# Swap by swap through a nanobody against a Clostridium DUF4183 protein

The target was a DUF4183 domain-containing protein from Clostridium: MASIEQFEYFELNPNEFNSTEIPVSIMPYVISEVFIDEVIPGNLIWINAVIGGVDNDNETKAASLNINLYKGNVFIPGKEIYSSYIEVDKDGDGDITNVPLSYVDPINKAATNVRYVLTVQLTSNVINVFIRGPITFTALRIRP

The starting nanobody (numbered sequentially, not by an antibody scheme) was: EVQLVESGGGLVQAGGSLRLSCVASGIDVEDSQLAWYRQPPGNERDWVATIGEDESGYADSVKGRFTVSRDNAKNTLYLQMNSLEPEDTATYYCWDVYDRIWGQGTLVTVSS

Backbone model:
Amino acid sequence: MASIEQFEYFELNPNEFNSTEIPVSIMPYVISEVFIDEVIPGNLIWINAVIGGVDNDNETKAASLNINLYKGNVFIPGKEIYSSYIEVDKDGDGDITNVPLSYVDPINKAATNVRYVLTVQLTSNVINVFIRGPITFTALRIRP
Amino acid sequence: EVQLVESGGGLVQAGGSLRLSCVASGIDVEDSQLAWYRQPPGNERDWVATIGEDESGYADSVKGRFTVSRDNAKNTLYLQMNSLEPEDTATYYCWDVYDRIWGQGTLVTVSS
Repeated sequence: MASIEQFEYFELNPNEFNSTEIPVSIMPYVISEVFIDEVIPGNLIWINAVIGGVDNDNETKAASLNINLYKGNVFIPGKEIYSSYIEVDKDGDGDITNVPLSYVDPINKAATNVRYVLTVQLTSNVINVFIRGPITFTALRIRP
Repeated sequence: EVQLVESGGGLVQAGGSLRLSCVASGIDVEDSQLAWYRQPPGNERDWVATIGEDESGYADSVKGRFTVSRDNAKNTLYLQMNSLEPEDTATYYCWDVYDRIWGQGTLVTVSS
């Protein structure tokens, strides 16, 4: 029987649209992190996130973003365990994009204090790109 | 107030070595996610190396030649650069991912 053995979460104003204004740049921005106390081989870590309110206010350039999930203490480019790419239109009319993420991390080695980190960054330098919320980020440790 | 101050840059011949320092204040280097970036002339900043508690990361272009380290007693991050190439010419910056703070940079020029 599968069981949920740990649940961790981060939320930023899940019931409040346009509750923040995070400027996005070519440098990684740490959205949030969650910790799993311990894992053993055969555990599955189910990661879910919604990055709400991605908004490109640049009137002339489309913006492209990478949304990256890292595991561990070090954010090493190229070592993302999950990465997605989105493009947000240039028209600057206040259109808003919500970006969902779902990923399962199969565990093959025992560890403690396992950290999962969600980051966002532009792929090219476009000004006036924001994340306005809401944001959710959850992790479940599952013993199948 | 978090501050990062880089030093140790200079002119060096290809094949040479330099050690860069990043002195931190307002944070502890052992508890932070600090990284080295570099900005070649006329280009955007590129990731170089990231210090971690268990392991450090390196860009493919510097792997095997550069080593990042820290001295917690001096609250200082280091970048040891060996076997320098002209393509390593850049201003090198220390970056704090969580506080999103840059240092002022230190210029490294590698002549052929």

All structures and binding outcomes here were predicted from models, not measured.

## Step 1: Tyr98→Leu

The binder's Tyr98, in CDR3, lay against target Val30, Glu33 and Phe75 and hydrogen-bonded to Glu33 and Arg115. With leucine in place, the binder appeared to match the starting design in predicted binding, so tyrosine stayed. Leucine only grazed target Val30 and Arg115, suggesting that the tyrosine's hydrogen bonds brought little net benefit.

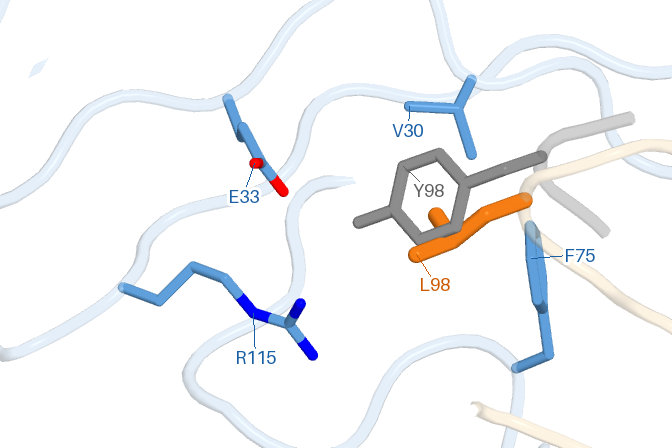
Tyr98→Leu, with the old side chain gray, the new one orange, and target Val30, Glu33, Phe75 and Arg115 blue. Here and below, any dashes link polar atoms that lie close in one sampled model; the discussion ignores those that don't recur across predictions.

## Step 2: Gly57→Asp

In CDR2, Gly57 just brushed target Ile76. Aspartate made the binder less potent in the prediction and was dropped. The model could not place this variant reliably, so no contacts explained the loss.

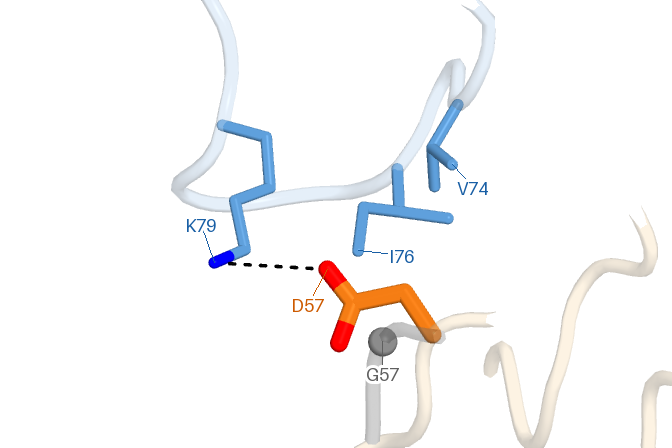
Gly57→Asp near target Val74, Ile76 and Lys79.

## Step 3: Val97→Leu

Val97 in CDR3 rested on target Phe75. For this swap, predicted binding improved, and leucine was carried forward. It reached target Pro28, Val30 and Val74 as well as Phe75, so the longer side chain probably filled this hydrophobic patch better. Elsewhere, binder Tyr37 met target Phe75 and the binder's Asp54 backbone hydrogen-bonded to target Asn73, while binder Trp47 left target Ile76.

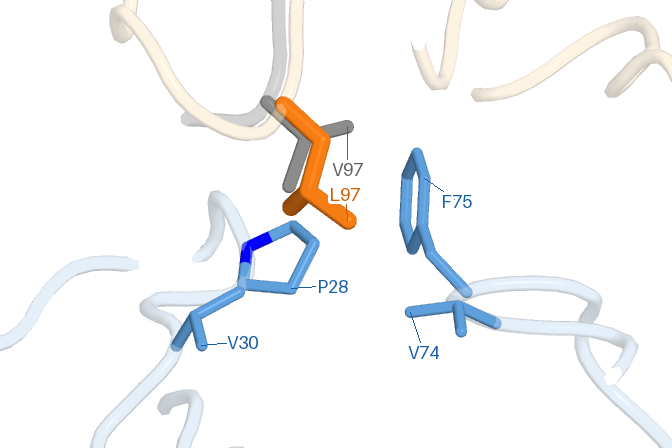
Val97→Leu among target Pro28, Val30, Val74 and Phe75.

## Step 4: Thr50→Ile

Thr50 in CDR2 hydrogen-bonded to the backbone of target Phe75 and sat against Phe75 and Ile76. With isoleucine, the binder was expected to bind less tightly, and threonine stayed. No dependable pose emerged, but isoleucine is larger and lacks the hydroxyl, and either difference could have mattered.

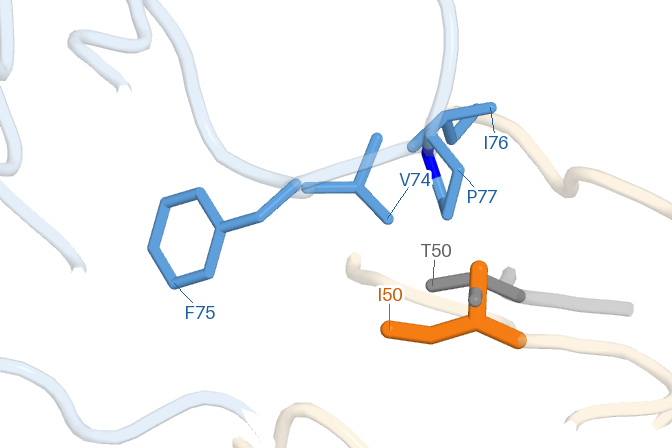
Thr50→Ile beside target Val74, Phe75, Ile76 and Pro77.

## Step 5: Gln33→Asp

Gln33 in CDR1 touched target Val74 and hydrogen-bonded to its backbone. After the swap, computed affinity was higher, and Asp33 joined Leu97 in the best design so far. Aspartate still touched Val74 and formed a salt bridge with target Arg115. That charge pair likely outweighed the loss of the hydrogen bond and of binder Trp95's contacts with target Pro28 and Phe75.

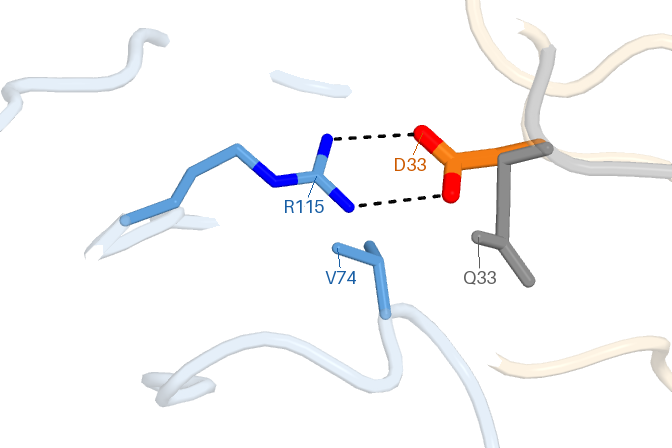
Gln33→Asp with target Val74 and Arg115.

## Step 6: Ser56→Arg

Ser56 in CDR2 made only glancing contact with target Ile76. With arginine in place, the modelled binder fell far short of the best design so far, and serine stayed. Arginine also just skimmed Ile76. Binder Leu97 gained contact with target Phe75, but binder Glu53 lost its hold on target Gly72, Asn73 and Arg115. A positive charge may have disturbed this acidic binder loop.

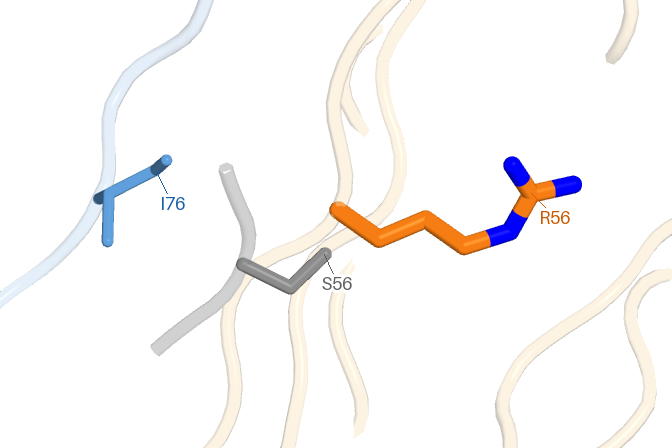
Ser56→Arg next to target Ile76.

## Step 7: Gly57→Met

The binder's Gly57 still lay at the edge of target Ile76. Methionine rendered the binder far less potent in the prediction and was discarded. No trustworthy pose came back. Since an uncharged residue had now failed too, charge alone seemed an unlikely explanation at this position.

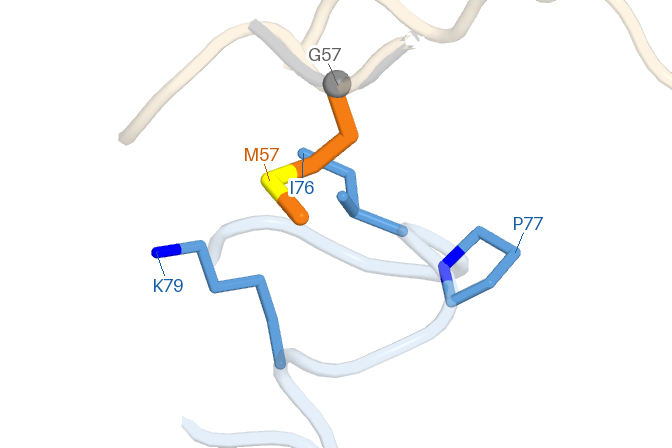
Gly57→Met laid onto the earlier design's pose, with target Ile76, Pro77 and Lys79.

## Step 8: Gly57→Leu

This swap put a branched side chain on the same glycine beside target Ile76. Predicted binding deteriorated sharply, and glycine was retained. The pose was again uncertain. Together, aspartate, methionine and leucine suggested that the site lacked room or needed a backbone shape that glycine adopts easily.

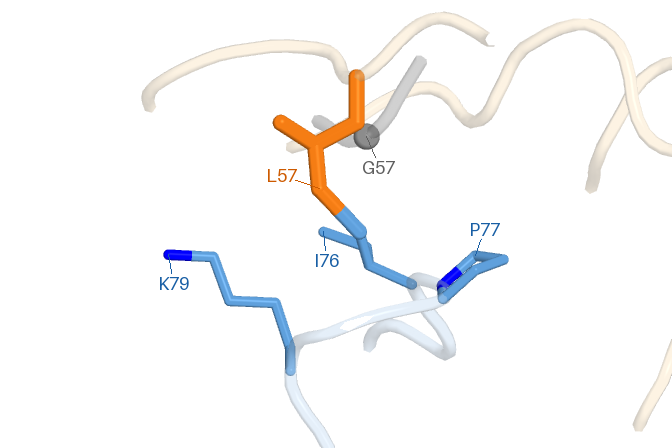
Gly57→Leu near target Ile76, Pro77 and Lys79.

## Step 9: Asp54→Lys

Asp54 in CDR2 hydrogen-bonded through its backbone to target Asn73. With lysine, the binder was expected to bind less tightly, so aspartate stayed. Lysine found no lasting partner, binder Glu53 let go of target Gly72 and Asn73, and binder Asp33 left target Val74. New contacts with target Phe75 and Ile76 apparently did not compensate. The charge reversal may have shifted the loop.

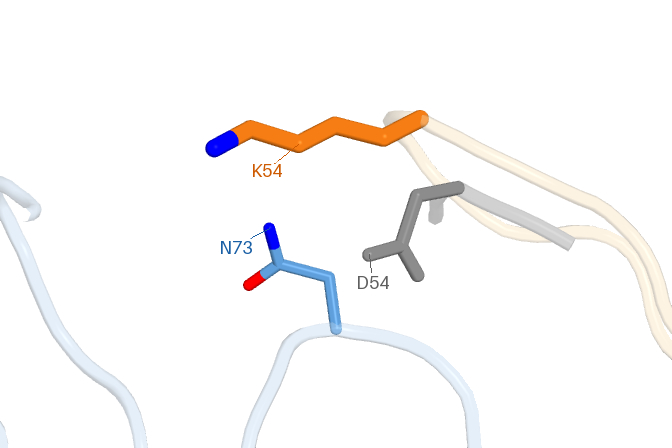
Asp54→Lys beside target Asn73.

## Step 10: Asp33→Ala

The binder's Asp33 leaned on target Val74 and paired with Arg115. After the swap, predicted affinity was lower, and aspartate was kept. Alanine hardly reached Val74 and could form no salt bridge, supporting the idea that the carboxylate drove the gain in step 5.

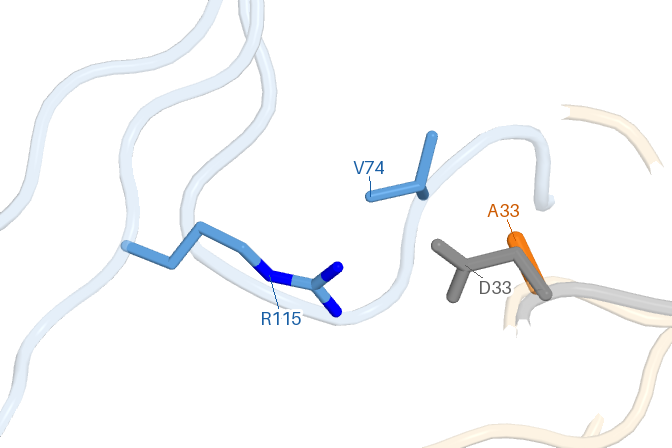
Asp33→Ala with target Val74 and Arg115.

## Step 11: Arg100→Glu

Arg100 in CDR3 lay against target Tyr29. With glutamate in place, the binder was predicted to trail the best design so far by a wide margin, and arginine stayed. The complex could not be modelled with confidence. Arginine's flat, cationic tip suits aromatic rings, and a shorter, negative side chain was plausibly a poor substitute.

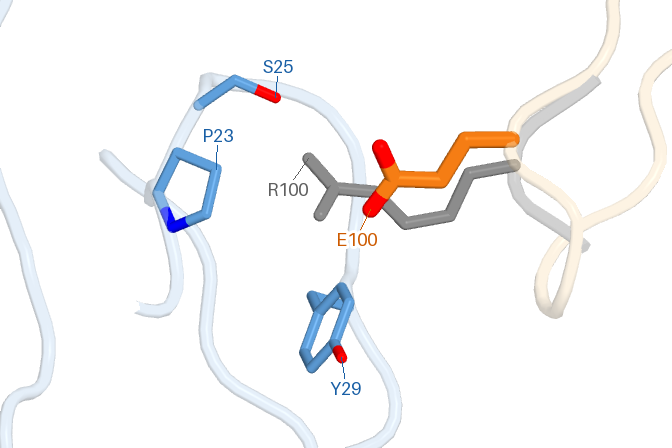
Arg100→Glu near target Pro23, Ser25 and Tyr29.

## Step 12: Ser56→Phe

The binder's Ser56 had only its faint contact with target Ile76. Phenylalanine left the binder far less potent in the prediction and was rejected. There was no reliable pose to inspect, but bulk, which phenylalanine shares with arginine, was a plausible common cause.

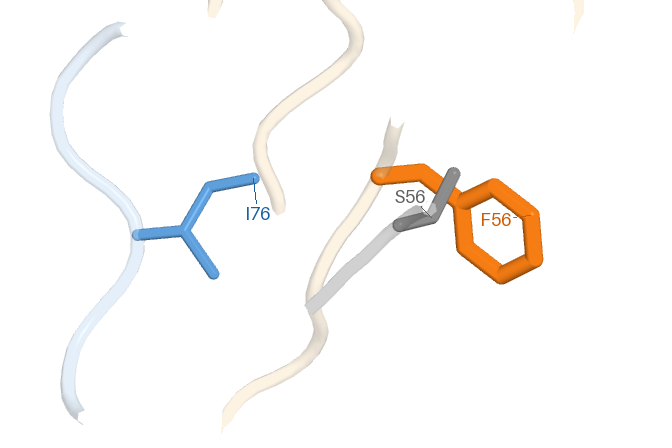
Ser56→Phe next to target Ile76.

## Step 13: Tyr98→His

The binder's Tyr98 now touched target Val30 and Glu33 and hydrogen-bonded to Glu33 and Arg115. For histidine, predicted binding improved greatly, and the swap was carried forward. His98 kept only the Val30 contact, and the gains appeared elsewhere. Binder Trp95 settled against target Pro28 and hydrogen-bonded to its backbone, and binder Thr50 met target Phe75, although binder Leu97 lost packing with target Val30 and Val74.

A smaller ring may have let CDR3 seat better. Leucine had brought no gain in the starting design, so either size was not the whole story or the intervening swaps mattered.

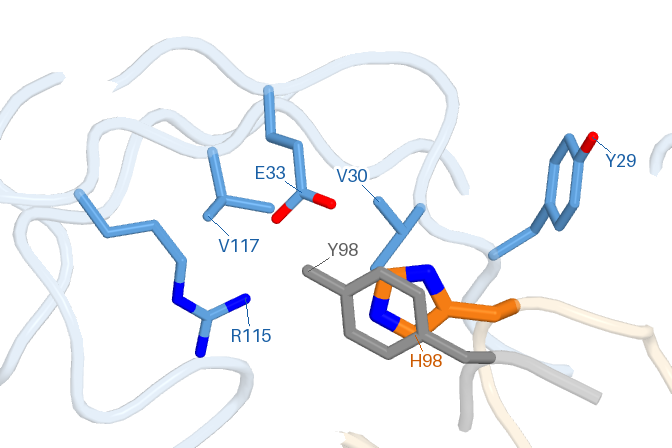
Tyr98→His among target Tyr29, Val30, Glu33, Arg115 and Val117.

## Step 14: Thr50→Tyr

The binder's Thr50 nestled against target Phe75 and Ile76, hydrogen-bonded to the Phe75 backbone. With tyrosine, the binder was expected to bind much less tightly, so threonine remained. The model gave no firm placement. As with isoleucine, a larger residue probably could not reproduce threonine's close, hydrogen-bonded fit.

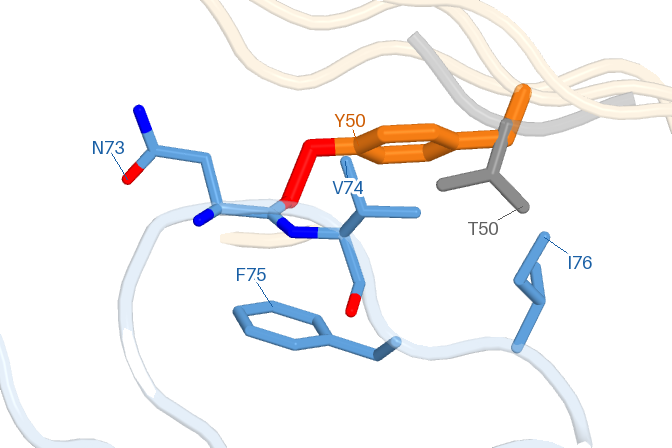
Thr50→Tyr beside target Asn73, Val74, Phe75 and Ile76.

## Step 15: Ala35→Pro

Ala35 in CDR1 scarcely reached target Phe75. After the swap, computed affinity was far lower, and alanine stayed. Proline made no persistent contact. Binder His98 gained a hydrogen bond to target Arg115, but binder Glu53, Asp54 and Glu55 lost interactions with target Arg115, Asn73 and Lys79, respectively. Proline lacks a backbone NH and may have distorted the strand supporting CDR2.

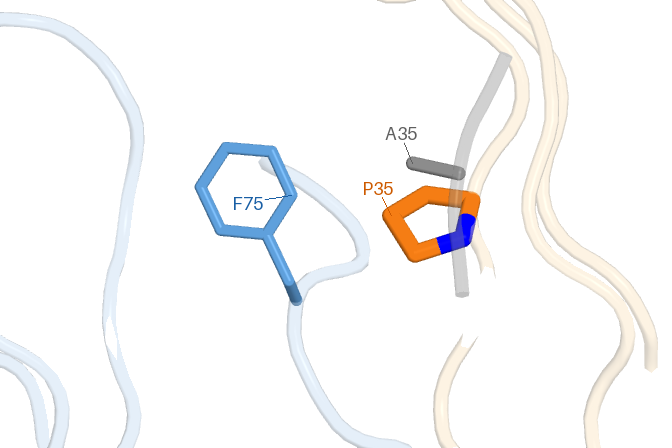
Ala35→Pro near target Phe75.

## Step 16: Arg100→Ser

The binder's Arg100 now spanned target Pro23 and Tyr29 and hydrogen-bonded to Tyr29. With serine in place, the modelled binder badly underperformed the best design so far, and arginine was kept. Serine only brushed Tyr29, and binder Trp95 and Leu97 lost their hydrogen bonds to the target backbone at Pro28 and Val30. Like glutamate, serine lacked the reach and positive charge that probably helped anchor CDR3.

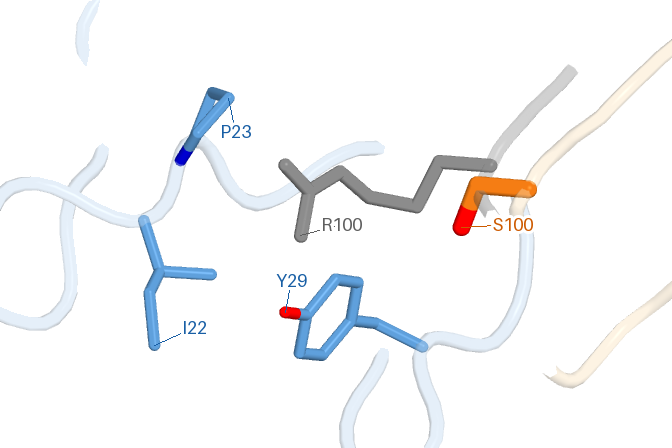
Arg100→Ser with target Ile22, Pro23 and Tyr29.

## Step 17: Asp54→Asn

The binder's Asp54 hydrogen-bonded to target Asn73 through both backbone and side chain. Asparagine made the binder much less potent in the prediction and was dropped. It held no stable contact. Binder Glu53 lost target Gly72 and Arg115, and binder Glu55 lost packing with target Lys79, although binder Leu97 regained packing with target Val30. With both lysine and the similarly shaped asparagine faring worse, the negative charge seemed to matter.

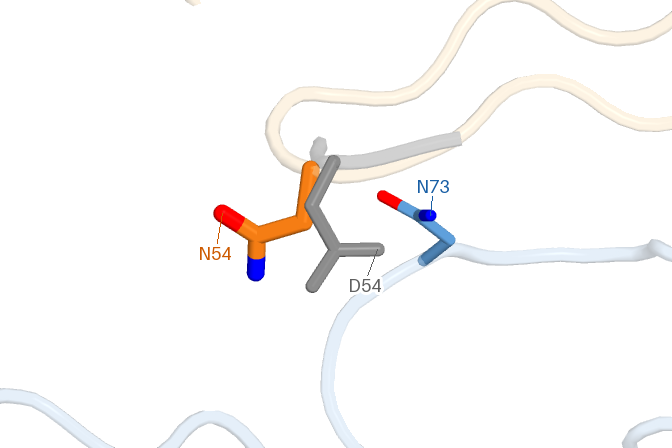
Asp54→Asn beside target Asn73.

## Step 18: Trp95→Val

Trp95 in CDR3 covered target Met27 and Pro28 and hydrogen-bonded to the Pro28 backbone. For valine, predicted binding deteriorated severely, so tryptophan stayed. Valine kept no consistent contact, probably being too short, and had no side-chain donor. The binder's Tyr37, Leu97 and Arg100 also lost interactions, which new hydrogen bonds from its His98 and Arg100 apparently could not offset.

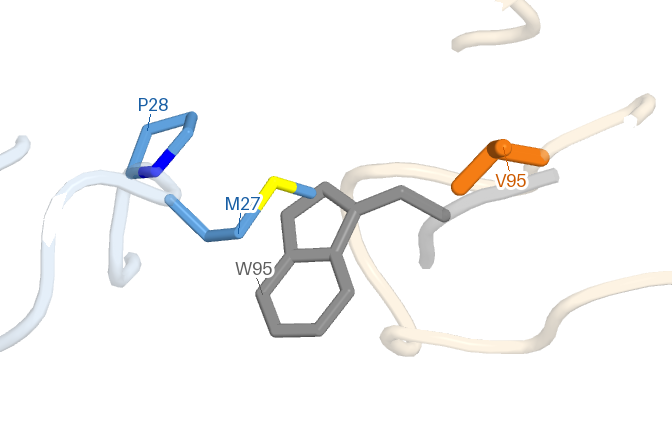
Trp95→Val with target Met27 and Pro28.

## What this target wants from a binder

The best design overall carried Gln33→Asp + Val97→Leu + Tyr98→His and was predicted to bind far better than the start: EVQLVESGGGLVQAGGSLRLSCVASGIDVEDSDLAWYRQPPGNERDWVATIGEDESGYADSVKGRFTVSRDNAKNTLYLQMNSLEPEDTATYYCWDLHDRIWGQGTLVTVSS

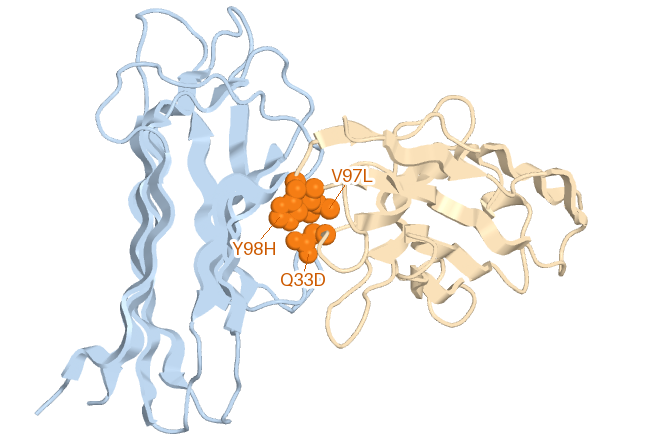
The final complex, with the target pale blue, the binder pale orange, and the side chains from Gln33→Asp + Val97→Leu + Tyr98→His as orange spheres.

The predictions favored hydrophobic cover over target Met27, Pro28, Val30 and Phe75, secured by hydrogen bonds to the target backbone. In CDR3, that meant a large indole at 95, leucine at 97, compact histidine at 98, and a long arginine at 100 reaching target Pro23 and Tyr29. The binder's small, polar Thr50 held the target's Phe75 backbone. Framework Tyr37, Trp47 and Trp102 added aromatic contacts but were never varied.

The predictions also favored acidic binder residues alongside that patch: Asp33 and Glu53 at target Arg115, Asp54 at target Asn73, and Glu55 at target Lys79. Of these, only 33 and 54 were tested directly.

They disfavored removing those two charges, shortening the binder's Trp95 or Arg100, enlarging its Thr50, Ser56 or Gly57, and putting proline at 35. Small residues with little target contact were not necessarily free space to build on.